User: The target is a peptidase M41 domain-containing protein from Actinomycetes, possibly just one domain of it, and the binder is a nanobody.

Target sequence: MTDRIRACAEHEAGHAVVARALGYHVHTIHVGQDGSGYTAWDYSRAPHDHRAAITAAGDVAARTLGTTPYLDLACDDLARFEADHGLEALWSANRLAERLLTLHKTAVFRLASRLTEHRTLTFP

Starting nanobody: EVQLVESGGGLVRAGGSLRLSCAASLRTSSLRILLMGWFRQDPGKEREFVAAIRWSGGSTSYPDSVKGRFTISKDNARNAVYLQMNNLKPEDTAVYYCAVYVIRLDRLGATDYWGQGTQVTVSS

In silico complex, binder last:
């Protein structure tokens, strides 16, 4: 489904752009045919507040772009956020991610377009 | 749109109890609550997380400063959340804000909404 693939691409681009903005290397971004996806980055090198902001960035990117349905990914991200960071970190993580995504909005759009076309991007 | 109405604040002596309530009014049928919570804020300081409850399943989260004294609960039928505050201390004095994290079922995005706040004052 094209709309679901684009929504997932925007979501994953959000993770990647915030990770890069905070200074972390992004290794692989993947968007599956079913709208699933992942962004692989140097998680273990990051302090807790950066990890939380990058994890929250998918939903925040979807909100700032606002172009496609996003129901399934938002539910999945909240469960993962709770497991990894606790619910207490959500609102501050959203604020940091939103600031960075506003600054780098063009990068999100460009990366989402590449992901929609290629499904998997790898960065040496 | 979401409107949040907090109530139950007031003046109480140290060691006392208060129960805060927050009702969410969802302006369209296309919104679903994922998470509700409470924050508090002293003038001139950043908002501090107090409690959160997941709308599905009911898992809760608290910072160490209130664990064991504060309990968050929900009423899904009323779209309401409650904060039972026991053994109150002067340090708990703050404006308490209700927050909700919602997803739109008809378009992309999850976002948060905030109440206007209710004052809690704990006298020594």
């Amino acid at each position: 489904m094209t709309d679901r693939i684009r929504a997932c691409a925007e979501h994953e681009a959000g993770h990647a752009v915030v990770a890069r903005a905070l200074g972390y290397h992004v290794h692989t971004i993947h968007v599956g045919q079913d709208g699933s996806g992942y962004t692989a980055w140097d998680y273990s090198r990051a302090p807790h507040d950066h990890r939380a902001a990058i994890t929250a960035a998918g939903d925040v990117a979807a909100r700032t772009l606002g172009t496609t349905p996003y129901l399934d990914l938002a539910c999945d991200d909240l469960a993962r956020f709770e497991a990894d960071h606790g619910l207490e970190a959500l609102w501050s993580a959203n604020r940091l991610a939103e600031r960075l995504l506003t600054l780098h909005k063009t990068a999100v759009f460009r990366l989402a377009s590449r992901l929609t076309e290629h499904r998997t991007l790898t960065f040496p | 749109e979401v409107q949040l109405v907090e109530s139950g604040g007031g003046l109480v002596r140290a060691g006392g109890s208060l129960r805060l309530s927050c009702a969410a009014s969802l302006r369209t049928s296309s919104l679903r609550i994922l998470l509700m919570g409470w924050f508090r804020q002293d003038p001139g300081k950043e908002r501090e997380f107090v409690a959160a409850i997941r709308w599905s399943g009911g898992s809760t989260s608290y910072p160490d400063s209130v664990k064991g004294r504060f309990t968050i609960s929900k009423d899904n039928a009323r779209n309401a959340v409650y904060l039972q505050m026991n053994n109150l201390k002067p340090e708990d004095t703050a404006v308490y804000y209700c927050a909700v994290y919602v997803i739109r079922l008809d378009r992309l995005g999850a976002t948060d909404y905030w109440g206007q706040g209710t004052q809690v004052t704990v006298s020594s």

What is the site like?

Advisor: It is mostly helical. The target offers hydrophobic Leu78, Leu87, Leu90 and Trp91, charged Asp59, Arg63, Glu82, Glu88 and Arg95, and a loop from Gly66 to Pro69. Nanobody numbering here is sequential along the chain. Every structure and every shift in binding is a computed prediction, unchecked by measurement.

User: With the starting nanobody as the parent sequence, what about serine 61 to alanine with isoleucine 103 to arginine?

Advisor: The pair is predicted to be harmless, with no real gain, so the parent sequence stays. In CDR2, Ala61 cannot keep serine's hydrogen bond to target Glu88. In CDR3, Arg103 gives up target Leu71, keeps Ala74 and forms a salt bridge with Asp59. The gains and losses may cancel.

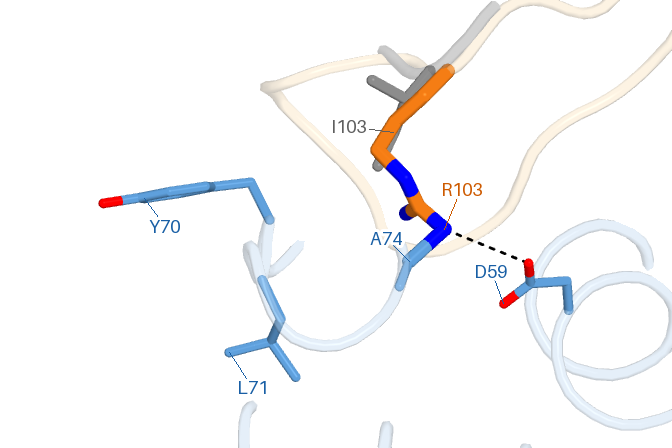
Isoleucine 103 to arginine near target Asp59, Leu71 and Ala74, with the old side chain gray, the new one orange and target residues blue. Dashes in these pictures mark polar contacts in a single prediction; the text follows the consensus of the predictions, so the two can differ.

User: And leucine 35 to lysine with arginine 54 to tryptophan?

Advisor: This mutant is predicted to be very harmful, and has no reliable placement on the target. Leu35 in CDR1 normally sits against target Leu78, Leu87 and Trp91, an awkward setting for a charge. Tryptophan cannot replace the salt bridge from Arg54 in CDR2 to target Glu82. Either substitution could be responsible.

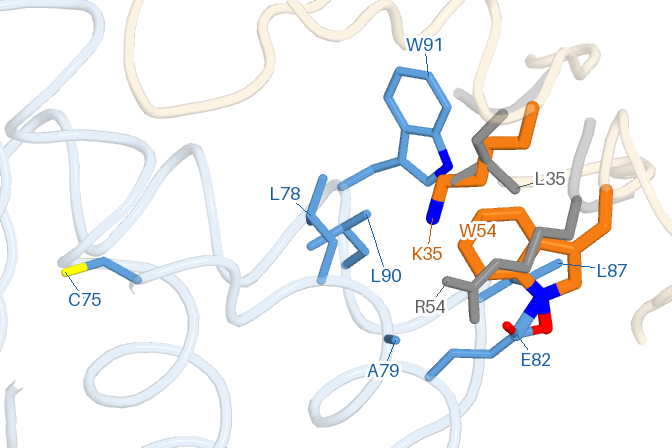
Leucine 35 to lysine and arginine 54 to tryptophan, with target Leu78, Glu82, Leu87 and Trp91.

User: What about leucine 108 to lysine plus aspartate 112 to asparagine, both in CDR3?

Advisor: They are predicted to be harmful, and the binding position becomes uncertain. In the parent sequence, Leu108 lies along the target loop, while Asp112 touches target Trp91 and pairs with Arg95. Lysine may suit the loop poorly, and neutral asparagine cannot form that salt bridge.

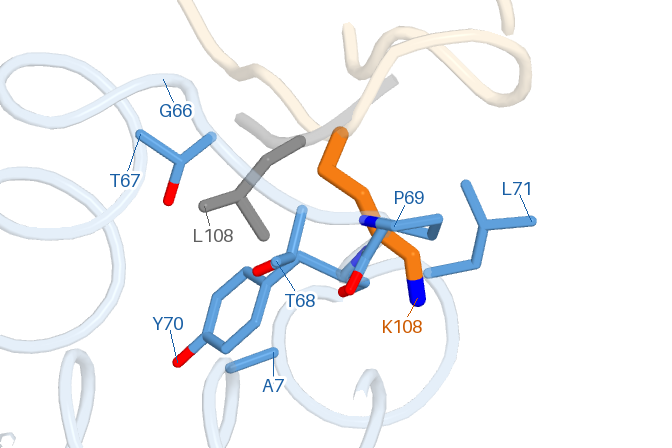
Leucine 108 to lysine, laid onto the parent's pose, beside target Gly66 through Leu71.

User: How does alanine 110 to isoleucine do alone?

Advisor: In this parent sequence it is predicted to be harmful. Ala110 in CDR3 rests against target Asp59, and a backbone hydrogen bond links it to Arg63. The branched side chain may not fit among its present neighbors, but the mutant's structure is too uncertain to say.

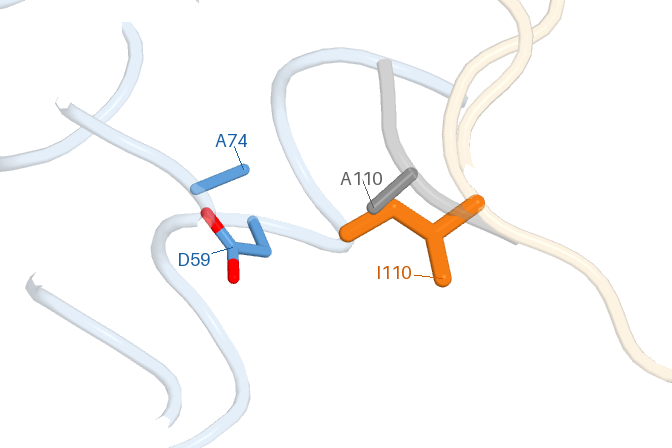
Alanine 110 to isoleucine, with target Asp59 and Ala74.

User: Take serine 61 to glutamine, leucine 105 to phenylalanine and arginine 107 to glycine together.

Advisor: The prediction is harmful, with no dependable arrangement of the complex. Larger side chains might disturb Ser61's bond to target Glu88 or the contact between Leu105 in CDR3 and target Leu71. Arg107 only grazes the target loop. The effects cannot be separated.

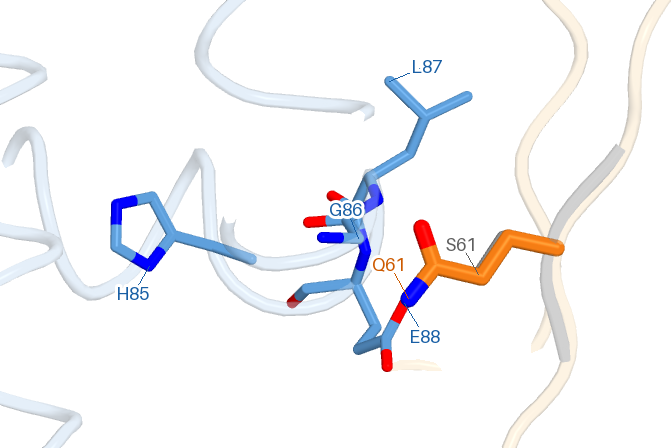
Serine 61 to glutamine, laid onto the parent's pose, near target Leu87 and Glu88.

User: What happens with alanine 52 to glycine and arginine 54 to aspartate in CDR2?

Advisor: These are predicted to be strongly harmful, leaving the nanobody without a convincing position. Glycine removes the methyl group that meets target Leu87. Aspartate would put a negative charge near target Glu82, plausibly turning attraction into repulsion.

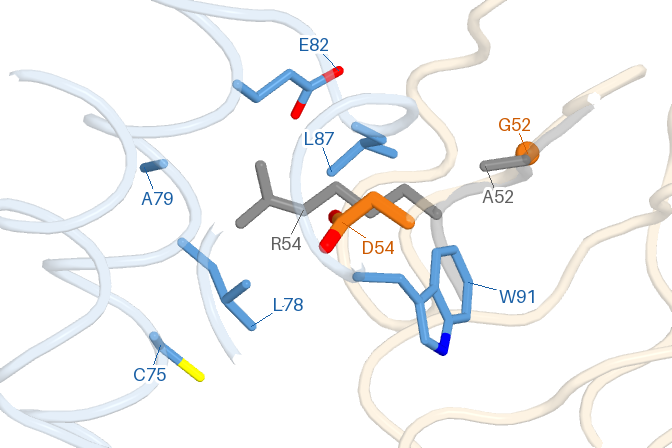
Arginine 54 to aspartate and alanine 52 to glycine, with target Leu78, Glu82 and Leu87.

User: And serine 56 to leucine?

Advisor: It is predicted to be harmful, and the modelled complex is unreliable. Ser56 in CDR2 has no consistent contact with the target, so the contacts do not explain this.

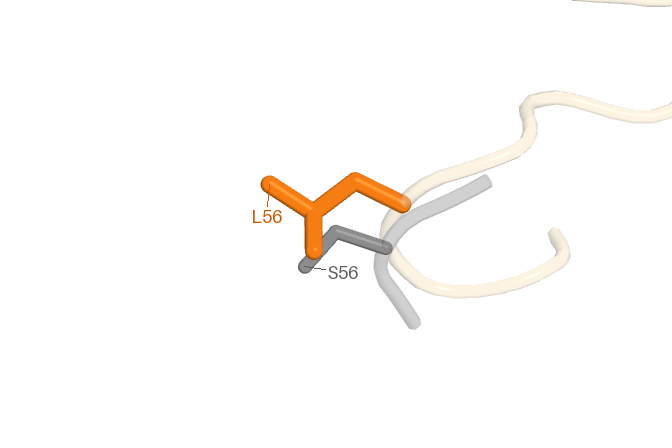
Serine 56 to leucine, with no target residue close enough to draw.

User: How about arginine 32 to proline with serine 59 to arginine?

Advisor: That combination is predicted to be harmful, with no trustworthy pose. Arg32 only brushes target Cys75, though proline could constrain CDR1. Ser59 in CDR2 hydrogen-bonds to target Glu82, and arginine, despite its complementary charge, may be too long there.

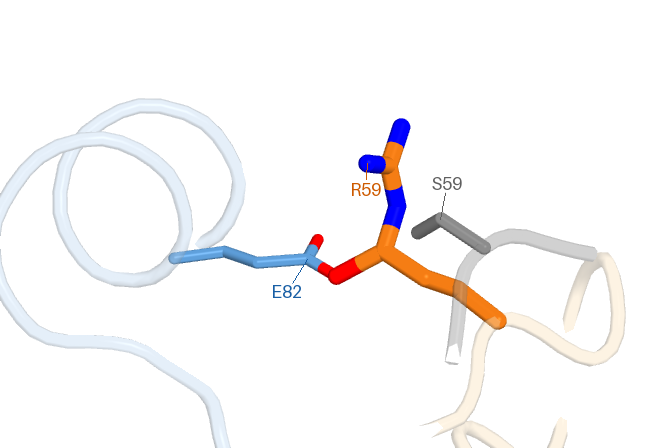
Serine 59 to arginine, with target Glu82.

User: In CDR1, what about arginine 32 to serine, leucine 34 to methionine and leucine 35 to valine?

Advisor: This mutant is predicted to be helpful and becomes the parent sequence. Ser32 makes no lasting target contact, and Met34 keeps leucine's contact with target Leu78. Val35 retains target Leu78, Leu87 and Trp91 and adds Leu90. Compact valine may nest better in this hydrophobic patch, though the credit belongs to the trio.

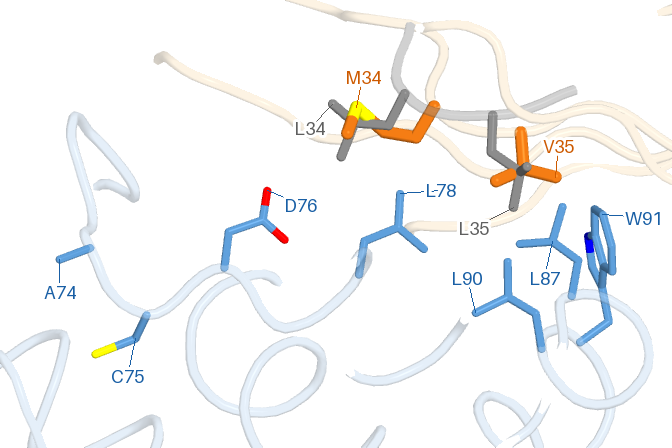
Leucine 35 to valine and leucine 34 to methionine, with target Leu78, Leu87, Leu90 and Trp91.

User: What does valine 35 to threonine do?

Advisor: It is predicted to be harmful. Thr35 still meets target Leu87, Leu90 and Trp91 but loses Leu78, while the nanobody's Leu108 picks up target Tyr70. Threonine has nearly valine's shape, so the likely cost is a polar hydroxyl among hydrophobic side chains.

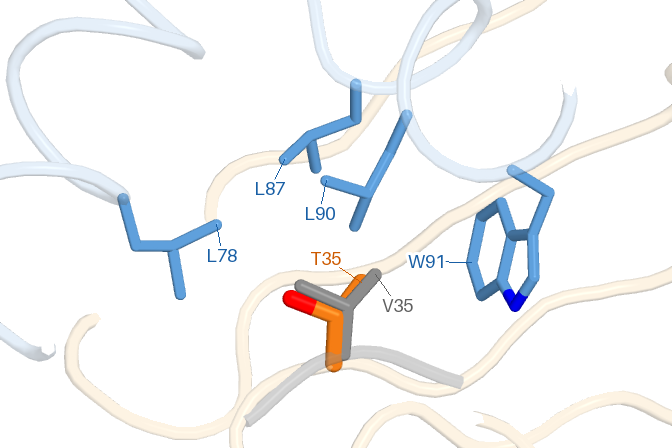
Valine 35 to threonine, with target Leu78, Leu87, Leu90 and Trp91.

User: And leucine 108 to glycine?

Advisor: Glycine is predicted to be helpful and joins the parent sequence. Leu108, which by now contacts just target Ala62, gives way to a backbone-to-backbone hydrogen bond with target Thr67. Losing the side chain may let CDR3 settle against the loop. Elsewhere, Met34 gains target Ala74 and Cys75, Tyr101 gains target Asn94, and Arg54 loses target Ala79.

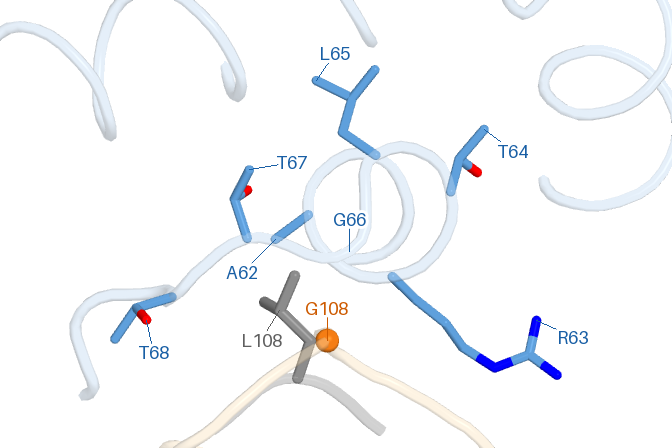
Leucine 108 to glycine, beside target Ala62 through Thr68.

User: What about tyrosine 101 to asparagine with alanine 110 to isoleucine?

Advisor: Together they are predicted to be helpful, and both are carried forward. In CDR3, Asn101 keeps target Leu90 and trades tyrosine's hydrogen bond to Asn94 for contact with Trp91. Ile110 stays against target Asp59, while the backbone hydrogen bond shifts from Asp59 to Arg63. Isoleucine alone is unfavorable in the starting nanobody, so the smaller residue at 101, or Gly108, may make room for it.

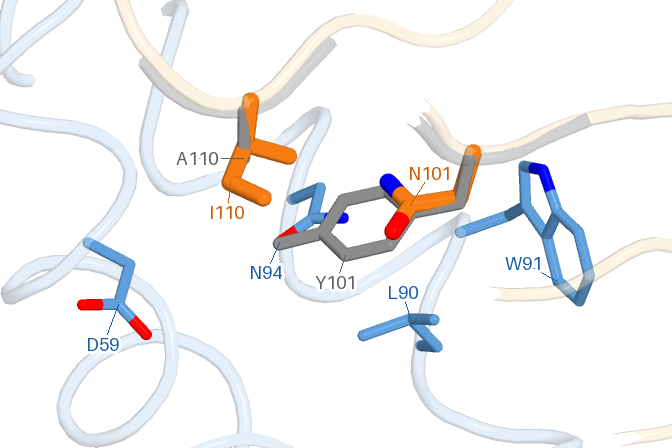
Tyrosine 101 to asparagine and alanine 110 to isoleucine, with target Asp59, Leu90, Trp91 and Asn94.

User: How do methionine 36 to valine and isoleucine 53 to valine compare?

Advisor: They are predicted to be harmless but no improvement, so the parent sequence stands. Before and after, position 36 in CDR1 only skims target Trp91, and position 53 in CDR2 only skims target Leu87. Conservative changes at such marginal contacts probably matter little.

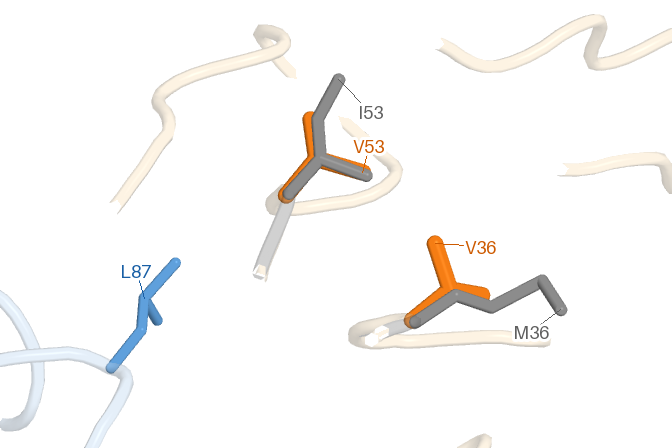
Methionine 36 to valine and isoleucine 53 to valine, with target Leu87.

User: And methionine 34 to isoleucine with aspartate 112 to isoleucine?

Advisor: The predicted effect is very harmful, and no credible complex emerges. Flexible Met34 spans target Ala74, Cys75 and Leu78, which branched isoleucine may not manage. The second substitution removes a charge beside target Trp91. Either could contribute.

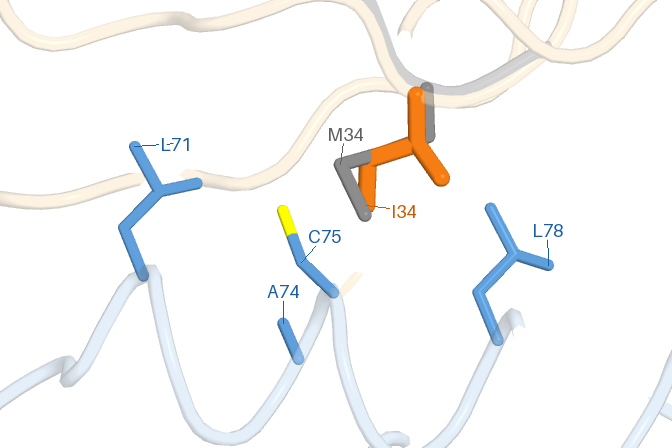
Methionine 34 to isoleucine, with target Ala74, Cys75 and Leu78.

User: What about serine 59 to aspartate and glycine 108 to serine?

Advisor: This pair is predicted to be severely harmful. The nanobody's Asp59 replaces a hydrogen bond to target Glu82 with a nearby like charge. Ser108 loses the backbone bond to target Thr67 and only brushes the loop, while Ile110 loses its bond to target Arg63. Both repulsion and a displaced CDR3 are plausible causes.

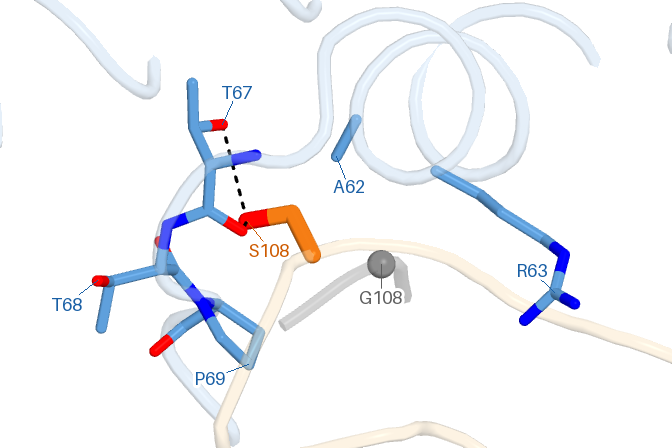
Glycine 108 to serine, with target Arg63, Thr67 and Pro69.

User: And serine 61 to threonine with asparagine 101 to arginine?

Advisor: They are predicted to be highly harmful, with the nanobody's placement left unresolved. Ser61 touches target Leu87 and bonds to Glu88, where an extra methyl might crowd it. Arginine would bring length and charge to Asn101's spot against target Leu90 and Trp91.

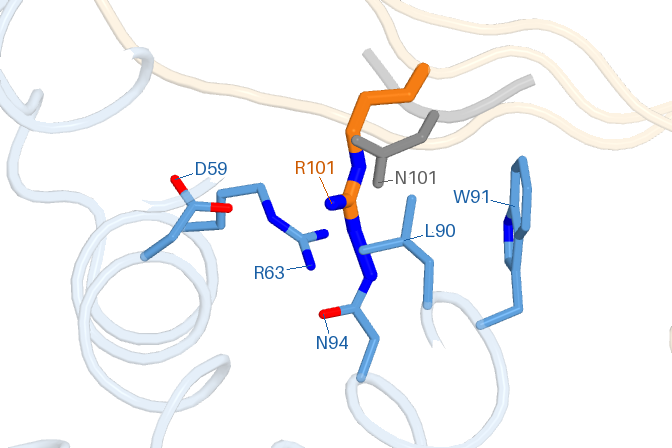
Asparagine 101 to arginine, with target Asp59, Arg63, Leu90 and Trp91.

User: How does valine 35 back to leucine fare with threonine 111 to isoleucine?

Advisor: It is predicted to be very harmful. Leu35 loses target Leu78, and Asn101 loses target Trp91, although Arg54 gains target Leu87. In CDR3, Ile111 presses more fully against target Arg63 than threonine does. Leucine may shift the fit around the hydrophobic patch, but its effect is not isolated.

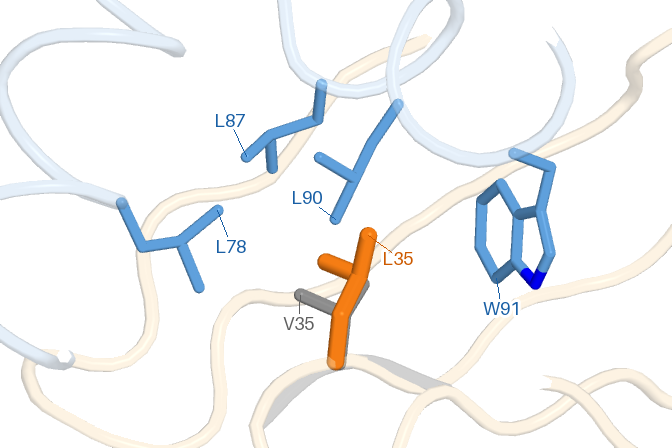
Valine 35 to leucine, with target Leu78, Leu87, Leu90 and Trp91.

User: What about asparagine 101 to glutamine with isoleucine 110 to threonine?

Advisor: This mutant is predicted to be harmful. Gln101 keeps target Leu90 and Trp91 and adds a hydrogen bond to Asn94. However, Thr110 loses the contact with target Asp59 and the backbone bond to Arg63, and Val35 loses target Leu87. The new bond apparently fails to offset those losses.

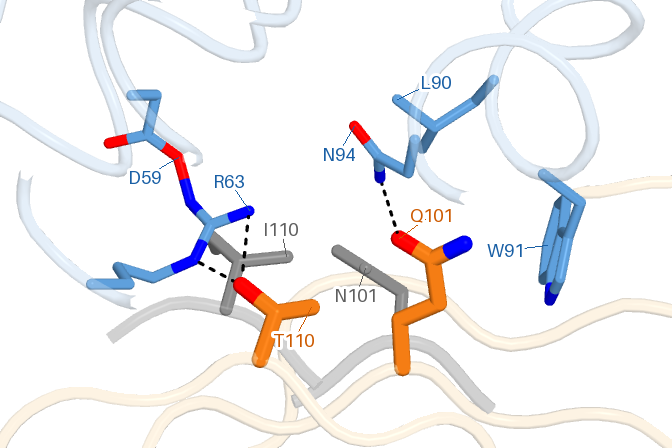
Asparagine 101 to glutamine and isoleucine 110 to threonine, with target Asp59, Arg63, Leu90, Trp91 and Asn94.

User: Which design is best overall?

Advisor: The parent sequence carrying Ser32, Met34, Val35, Asn101, Gly108 and Ile110. It is predicted to be far better than the start, though its modelled interface is only moderately certain.

Final nanobody: EVQLVESGGGLVRAGGSLRLSCAASLRTSSLSIMVMGWFRQDPGKEREFVAAIRWSGGSTSYPDSVKGRFTISKDNARNAVYLQMNNLKPEDTAVYYCAVNVIRLDRGGITDYWGQGTQVTVSS

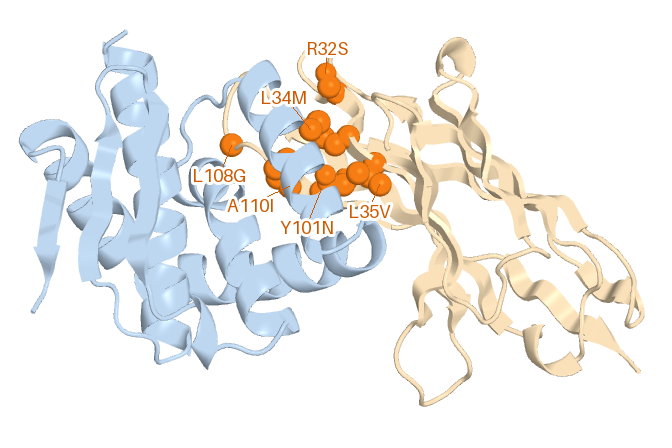
The final complex, with the target pale blue, the nanobody pale orange and side chains that differ from the start as orange spheres.

User: So what does this target want from a binder?

Advisor: The predictions favor close hydrophobic coverage of target Leu78, Leu87, Leu90 and Trp91. On the nanobody, that means compact, nonpolar Val35, flanked by Met34 and Ala52, with Phe39, Ala99, Asp112 and Trp114 also meeting target Trp91. Target Glu82 is matched by positive Arg54 and the small hydroxyl side chain of Ser59, and target Glu88 by Ser61. In CDR3, they favor glycine at 108 for a backbone bond to target Thr67, and modest-sized Asn101 together with Ile110, which lies by target Asp59 and Arg63.

They disfavor polarity at 35, negative charge facing target Glu82, and side chains at 108, though much of that evidence comes from combined substitutions. Ile110 is favored only in context, so a substitution should be judged with its neighbors.